Sequence changes in a 64-residue minibinder against a DUF6879 domain-containing protein

The target is a DUF6879 domain-containing protein from the Terrabacteria group, and the binder is a minibinder of 64 residues.

Target sequence: MFTETELEAFFDEHLTTSAFRLEALDHYEVDSDGDDFARFKAGEAEPDWERKNAWLEVLRAEREAGIREYRVRVLRTPLNDYLRYECEWGYVLNAEAGEEIHVLDLAECELPAEVVDHDFWLIDDKYPLRMHYGEAGEFIGAELVGSLDRYQKARDAALAAAEPFGRWWARHPEEWRANRPV

Starting binder sequence: MSLRQIYFLALLRELAERSGGNPEISEDDVDLDDAEEVEYLIANLSDDDMAIFELKRIARLFSH

Predicted structure:
Amino acid sequence: MFTETELEAFFDEHLTTSAFRLEALDHYEVDSDGDDFARFKAGEAEPDWERKNAWLEVLRAEREAGIREYRVRVLRTPLNDYLRYECEWGYVLNAEAGEEIHVLDLAECELPAEVVDHDFWLIDDKYPLRMHYGEAGEFIGAELVGSLDRYQKARDAALAAAEPFGRWWARHPEEWRANRPV
Amino acid sequence: MSLRQIYFLALLRELAERSGGNPEISEDDVDLDDAEEVEYLIANLSDDDMAIFELKRIARLFSH
Repeated sequence: MFTETELEAFFDEHLTTSAFRLEALDHYEVDSDGDDFARFKAGEAEPDWERKNAWLEVLRAEREAGIREYRVRVLRTPLNDYLRYECEWGYVLNAEAGEEIHVLDLAECELPAEVVDHDFWLIDDKYPLRMHYGEAGEFIGAELVGSLDRYQKARDAALAAAEPFGRWWARHPEEWRANRPV
Repeated sequence: MSLRQIYFLALLRELAERSGGNPEISEDDVDLDDAEEVEYLIANLSDDDMAIFELKRIARLFSH
């Protein structure tokens, strides 16, 4: 199982054209966010730009280099606070920087049978990496899996069922922080 | 460009923003397609700039 360092080295060596991510957890423990989730819940207007810009500049540079970053976010409305935070201070900004984000909302459609029950990356349409998380949403490790066809089909089915984030978010103004009861 | 060269480009752009557009190294002065030059420059980063560079490499695990 790859540690964090080994996973980063694997991306360094193998990512040349595309990185697909499937995400399905209701919460992730994200140390790199610092206090931003707490600040979001407290009603602060903006993320910590020094931390957020670290990733946004990567996304912009990848787009210029022709690398496709894309994901399907499996979730269910009504959102919890973490998912609202992820959408408003994450996906809105990431999409502007060049990430293709799609949402599969389980309140609106069924999960396709082909979609696996765990998070994964698919690098360059050739290297599926199963992600492992603890109960608090903390990263535990990743493993390179041998069932390429299964993960390609999972990616294709998830994309076919999902909706572009911008369109999905615009249809759910009840989920926007500004429209929520205090 | 490799992913490490891309992370280095992202670092140069962040440092340019932090300096108000007057960075010590401009991306225009670096051959970003030369992997050996880029690795040399990475190896000579200050401790503070290296920390920023490494944060970009791990951010993918946590960018949701």

The structures, and the effect of every sequence change, are inferred from a structure prediction model's own assessment of the interface; nothing here is measured.

The first round makes one substitution, S63→N, in the loop that ends the binder. In the starting design, S63 hydrogen-bonds to the target's W55 and packs against it, while its backbone hydrogen-bonds to the target's R71. The predicted effect is close to neutral, and the starting design remains the incumbent. N63 keeps the packing on W55 and the backbone bond to R71 but loses the hydrogen bond to W55. That bond is probably worth little here, since its loss changes so little.

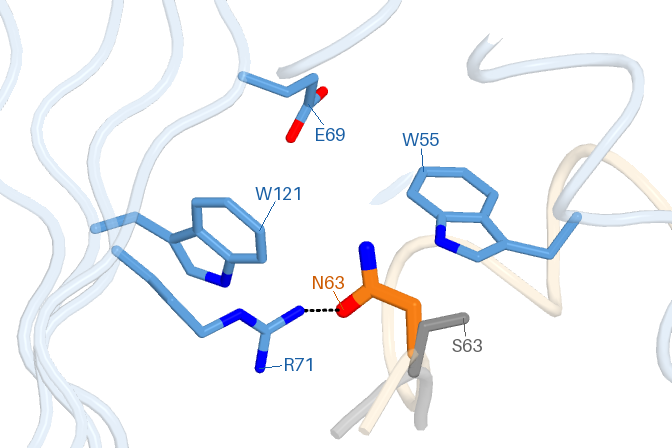
Close-up of S63→N, with the old side chain in gray, the new one in orange and the target's W55, E69, R71 and W121 in blue. Only one of the repeated predictions is pictured each time, with dashes for its possible hydrogen bonds; the text counts only contacts that most of the models share.

The next round pairs I6→S on helix 1 with A59→V on helix 3. I6 packs against the target's A61, E62, A65 and I67, and A59 lies against W55. The double variant ranks far worse and is set aside. The model no longer settles on a reliable placement for it, so no new contacts can be read. Serine is smaller and more polar than isoleucine and probably fills this largely nonpolar patch poorly, although the pairing leaves the share of A59→V unknown.

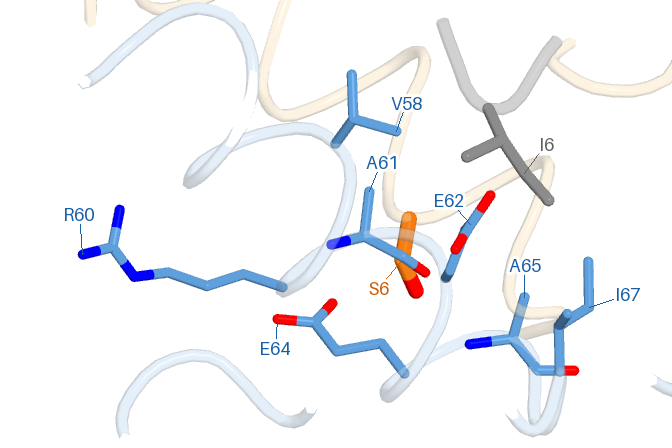
Close-up of I6→S, the variant laid onto the earlier design's pose, with the target's V58, R60, A61, E62, E64, A65 and I67.

L9→V comes next, again on helix 1, where L9 packs on the target's A61. Predicted binding is essentially unchanged, and L9 stays in the incumbent. The shorter V9 makes only slight contact with A61. The leucine's extra reach seems to contribute little at this spot.

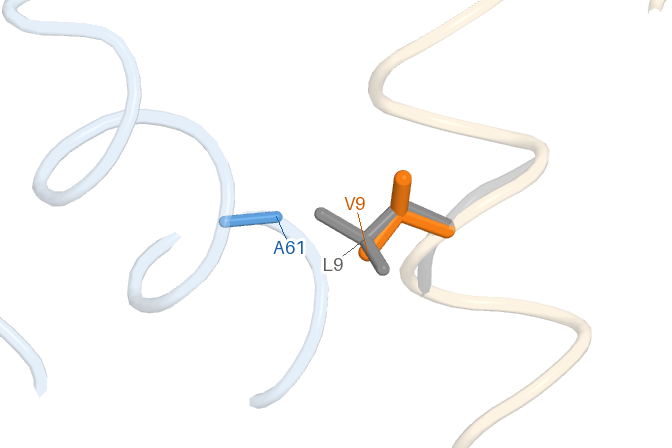
Close-up of L9→V, with the target's A61.

Two substitutions follow together: I42→L on helix 2 and H64→I at the binder's last residue. I42 has no steady contact with the target, whereas H64 hydrogen-bonds to the target's E23 and packs on E23, Y28 and E86. The pair ranks level with the incumbent and is not carried forward. L42 still has no steady contact. I64 packs on E86 and forms a backbone hydrogen bond to K52, while the binder's F62 loses its packing on E4. Isoleucine cannot replace histidine's side-chain hydrogen bond, but the new contacts may offset that loss.

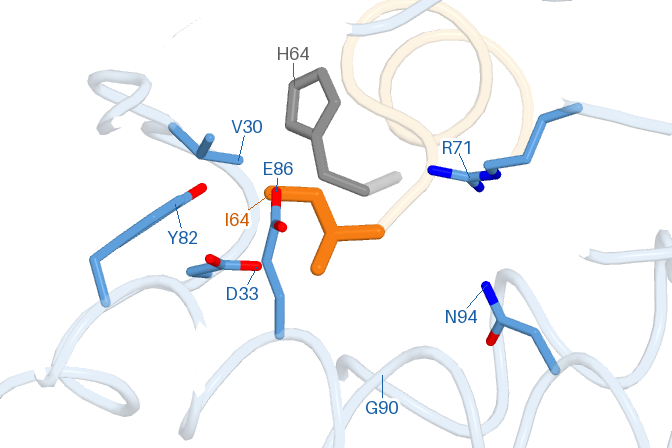
Close-up of H64→I, with the target's V30, D33, R71, Y82, E86, G90 and N94.

The following round returns to helix 1 with A10→R and E17→I. A10 is a small residue packed on the target's E57 and V58, and E17 places a negative charge near E57, which is also negative. This variant is predicted to bind far more weakly, so the incumbent stands. Once more there is no dependable pose from which to read contacts. Arginine's bulk may not fit where alanine sits close to the target, but the two changes cannot be separated.

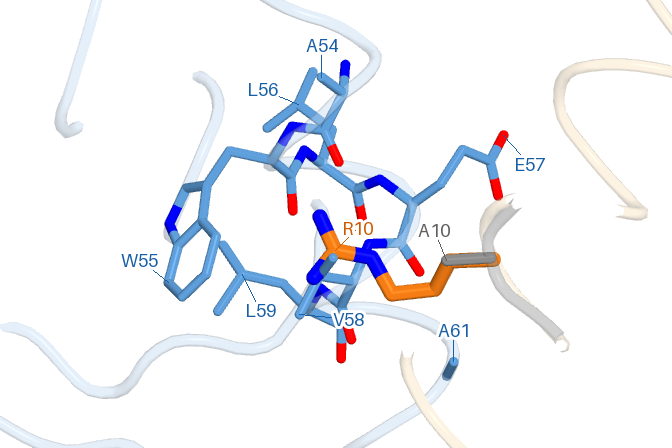
Close-up of A10→R, the variant laid onto the earlier design's pose, with the target's A54, W55, L56, E57, V58, L59 and A61.

L3→M is a single substitution near the start of helix 1. L3 packs on the target's F11, D12 and L15. The variant ranks far better and becomes the incumbent. M3 keeps D12 and L15, gives up F11 and gains E62. Elsewhere, the binder's I58 now packs on E8, and S63 hydrogen-bonds to N94. Methionine is longer and more flexible than leucine, which may help it reach across to E62.

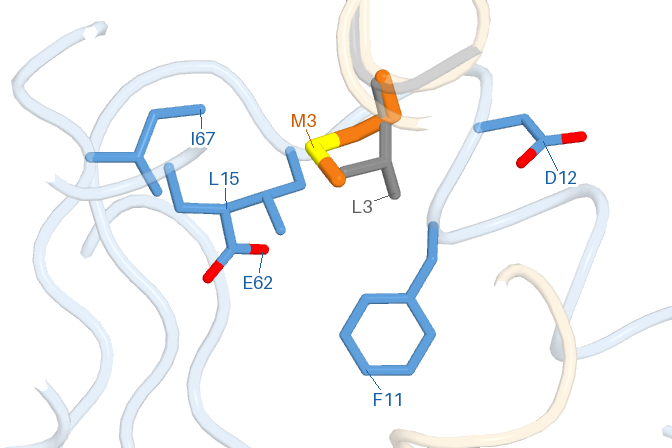
Close-up of L3→M, with the target's F11, D12, L15, E62 and I67.

With M3 in place, K56→M and R60→K are made together on helix 3. K56 packs on the target's A54 and V58. R60 packs on F11, W55 and W121 and forms salt bridges with E62 and E69. Predicted binding is far stronger, and both substitutions are carried forward. M56 holds the same two contacts, and K60 keeps everything except W121. On helix 1, R4 gains a salt bridge with D12 and E14 packs on A54, though E14 also sits near the like-charged E57. Three contacts are lost: I58 with E8, F62 with V30, and S63's bond to N94. An uncharged side chain plausibly suits A54 and V58 better than lysine does, but the gain belongs to the pair.

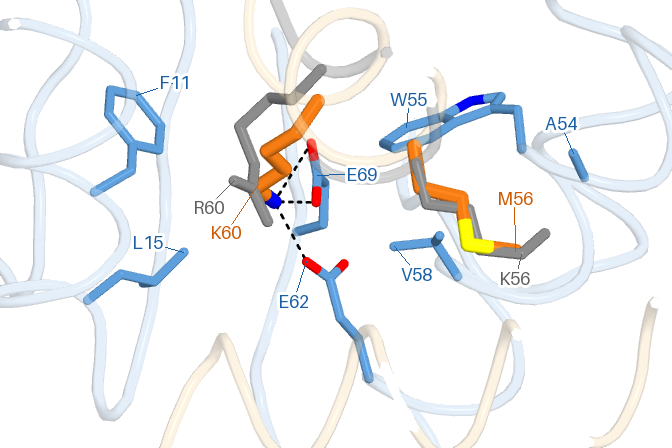
Close-up of R60→K and K56→M, with the target's F11, L15, A54, W55, V58, E62 and E69.

The next pair is R13→Q on helix 1 and K60→R, which restores the starting residue at position 60. R13 packs on the target's E57 and forms a salt bridge with E64; K60 packs on F11 and W55 and pairs with E62 and E69. The variant ranks worse, and the incumbent is kept. R60 repeats the lysine's contacts, whereas Q13 has only faint contact with E57, A61 and E64. Uncharged glutamine cannot form the salt bridge to E64, a likely cost, though the arginine at 60 may also contribute.

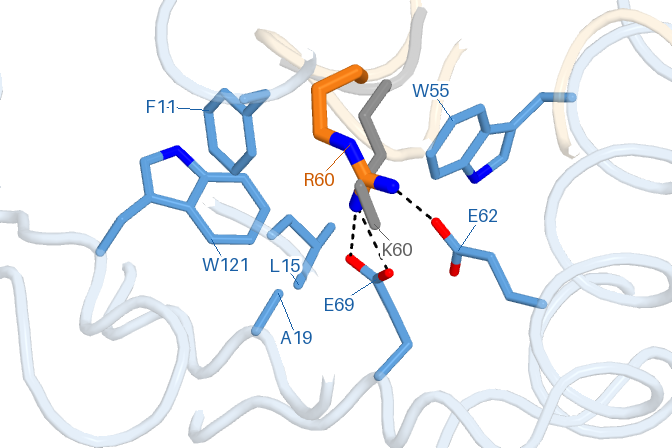
Close-up of K60→R, with the target's F11, L15, A19, W55, E62, E69 and W121.

L61→Y is tried alone on helix 3, where L61 packs on the target's L7, E8 and F11. Predicted binding is weaker, and the leucine stays. Y61 keeps all three contacts and adds a hydrogen bond to the backbone of E8. However, F62 loses M131, S63 loses its backbone bond to R71, and H64 loses its bond to E86. The larger aromatic ring may disturb the binder's tail enough to outweigh the added bond.

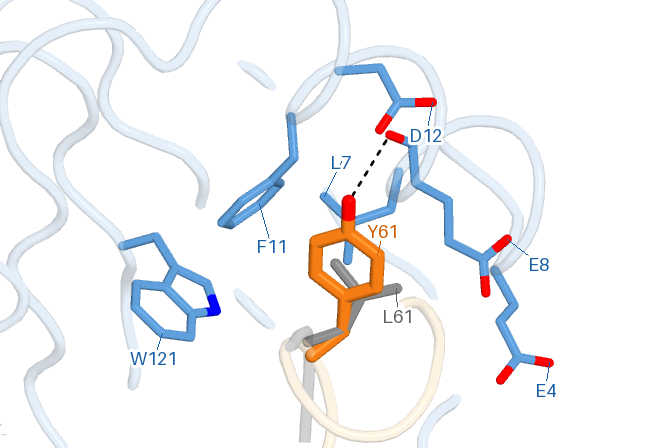
Close-up of L61→Y, with the target's E4, L7, E8, F11, D12 and W121.

E14→Y on helix 1 and R57→M on helix 3 make up the next variant. E14 packs on the target's N53 and A54 but lies near the like-charged E57; R57 packs on E8 and forms salt bridges with E8 and D12. This double variant also ranks worse and goes no further. Y14 gains packing on E50 and a hydrogen bond to its backbone, while the binder's R18 loses its own contacts with E50. M57 still packs on E8 but, lacking a charge, cannot form either salt bridge, which may explain part of the loss.

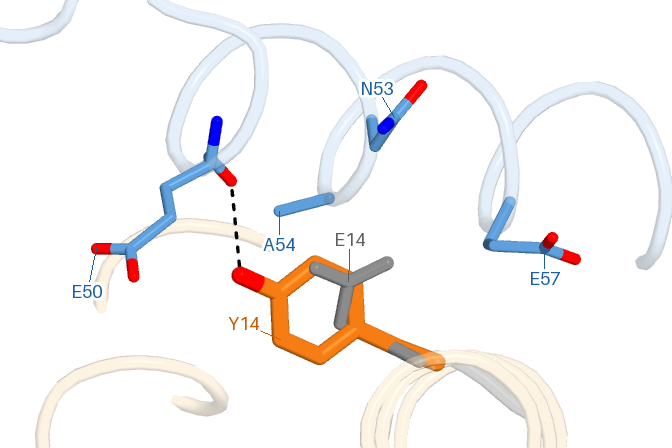
Close-up of E14→Y, with the target's E50, N53, A54 and E57.

Another two-helix change combines E17→R with A59→L. In the incumbent, E17 has no steady contact with the target, and A59 packs on W55. The variant is predicted to bind more tightly, so R17 and L59 both join the incumbent. R17 packs on the target's N53 and E57 and forms a salt bridge with E57, although it also lies near the target's like-charged R60. L59 keeps W55 and adds R51. Some contacts made by L55, F62 and H64 disappear. The opposite charge facing E57 and the larger nonpolar side chain against W55 are both plausible contributors, and the round does not separate them.

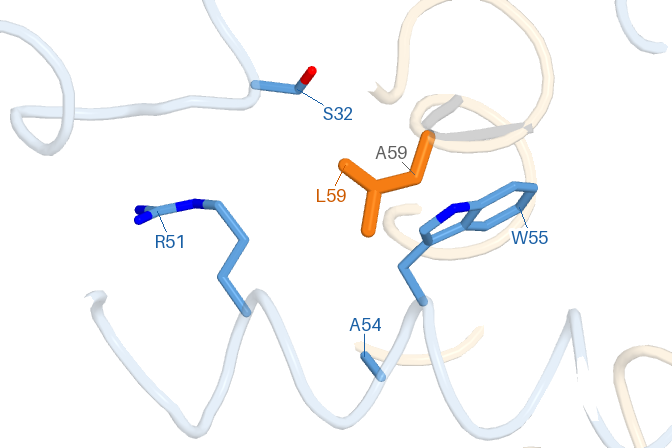
Close-up of A59→L, with the target's S32, R51, A54 and W55.

I6→E and R13→F are then made together on helix 1. I6 packs on the target's A61, E62, A65 and I67, while R13 packs on E57 and forms a salt bridge with E64. The predicted effect is strongly negative, and neither substitution is kept. The model gives no trustworthy arrangement of the new side chains. A glutamate at position 6 would bring negative charge towards the target's E62, and phenylalanine cannot pair with E64; either could be responsible.

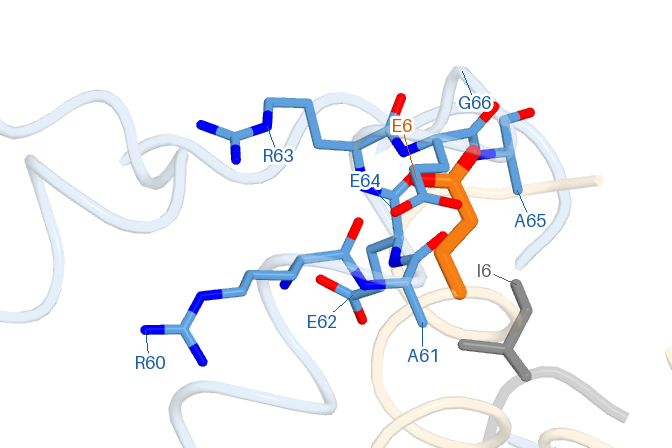
Close-up of I6→E, the variant laid onto the earlier design's pose, with the target's R60, A61, E62, R63, E64, A65 and G66.

A10→M is joined by L55→F on helix 3. A10 packs on the target's E57 and V58, and L55 packs on R51. This variant ranks far worse, leaving the incumbent unchanged. Locally the contacts grow: M10 adds A61, and F55 adds S32. Yet I6 loses E62 and I67, and L9 loses A61. Extra bulk at position 10 may push neighboring parts of helix 1 out of place, though F55 could share the blame.

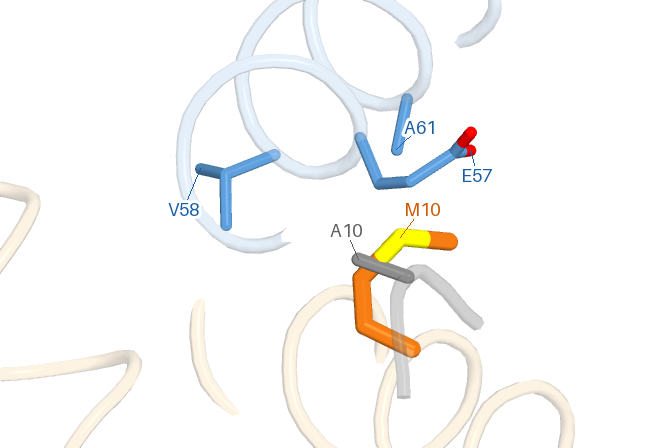
Close-up of A10→M, with the target's E57, V58 and A61.

The next variant puts leucine back at position 3, M3→L, and adds M56→R. M3 packs on the target's L15 and E62, and M56 on A54 and V58. Predicted binding is far weaker, and both methionines remain. L3 regains F11 and D12 but loses E62; R56 keeps only V58. I6 also loses I67, L9 loses A61 and L59 loses R51. Arginine's charge has no evident partner beside A54 and V58, which may add to the cost of losing M3.

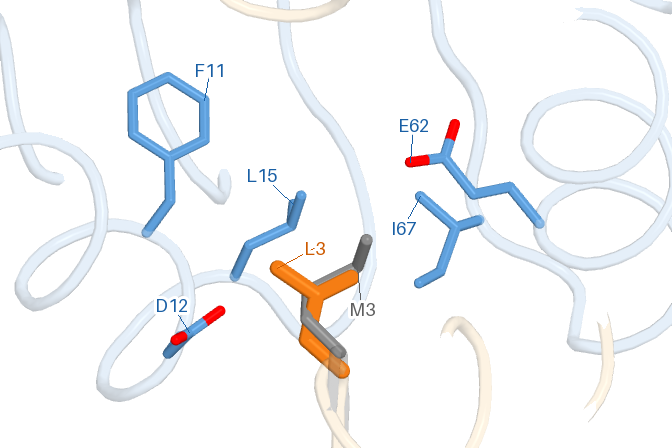
Close-up of M3→L, with the target's F11, D12, L15, E62 and I67.

L61→M and S63→A are combined at the end of the binder. L61 packs on the target's L7, E8 and F11; S63 packs on W55, hydrogen-bonds to it, and has a backbone bond to R71. The variant ranks about level, so the incumbent is retained. M61 adds E4 to its contacts. A63 loses only the side-chain hydrogen bond, while L59 loses R51. Methionine, like leucine, is flexible and nonpolar, which may be why it is tolerated at 61.

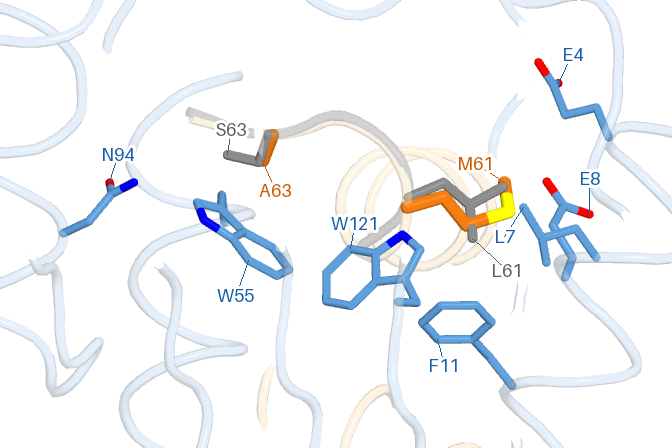
Close-up of L61→M and S63→A, with the target's E4, L7, E8, F11, W55, N94 and W121.

L59→F and K60→Q are also made as a pair on helix 3. L59 packs on the target's R51 and W55; K60 packs on F11 and W55 and forms salt bridges with E62 and E69. There is little predicted change, and the incumbent keeps L59 and K60. F59 adds S32. Q60 retains its packing but has only a hydrogen bond to E69 in place of the two salt bridges. Meanwhile, R17 loses its salt bridge with E57. The better packing of the larger phenylalanine may balance the lost charge pairing.

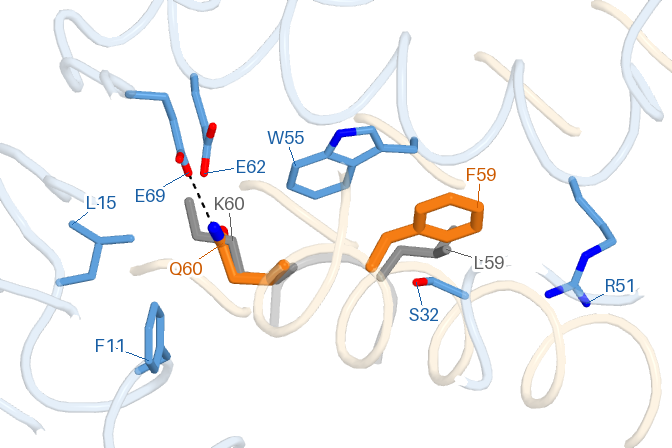
Close-up of K60→Q and L59→F, with the target's F11, L15, S32, R51, W55, E62 and E69.

The incumbent at this point is the best design overall. It differs from the start by L3→M, E17→R, K56→M, A59→L and R60→K, and is predicted to bind far more tightly.

Best binder sequence: MSMRQIYFLALLRELARRSGGNPEISEDDVDLDDAEEVEYLIANLSDDDMAIFELMRILKLFSH

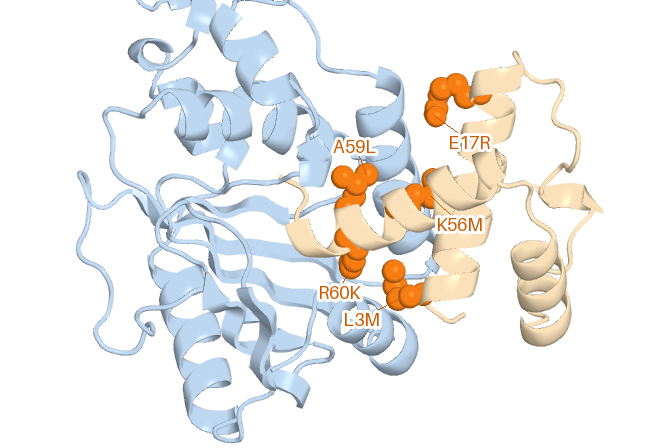
The whole final complex, with the target in pale blue, the binder in pale orange and the side chains that differ from the start shown as orange spheres.

On helix 1, the predictions favor a binder with methionine at position 3, the clearest lesson because L3→M was tested alone. Position 6 appears to need a nonpolar side chain against A61, A65 and I67: serine and glutamate both appear in variants that fare far worse, though always with a partner change. Position 10 seems to need something small, since arginine and methionine both accompany large losses, again in pairs. Positive charge suits the target's acidic residues: R13 faces E64, and R17 faces E57. Position 9 is more forgiving, at least of valine.

On helix 3, methionine at 56 and leucine at 59 are favored against A54, V58 and W55, with phenylalanine at 59 apparently tolerated. K60 belongs to the best design, but the paired tests do not prove that its charge is essential. Position 61 favors a flexible nonpolar side chain over tyrosine, and R57 is best kept for its salt bridges with E8 and D12. The side chain at 63 matters little among those tried. The main things to avoid are polar or acidic residues at position 6, bulk at position 10, and the loss of positive charges that face the target's acids, with due caution wherever substitutions were tested together.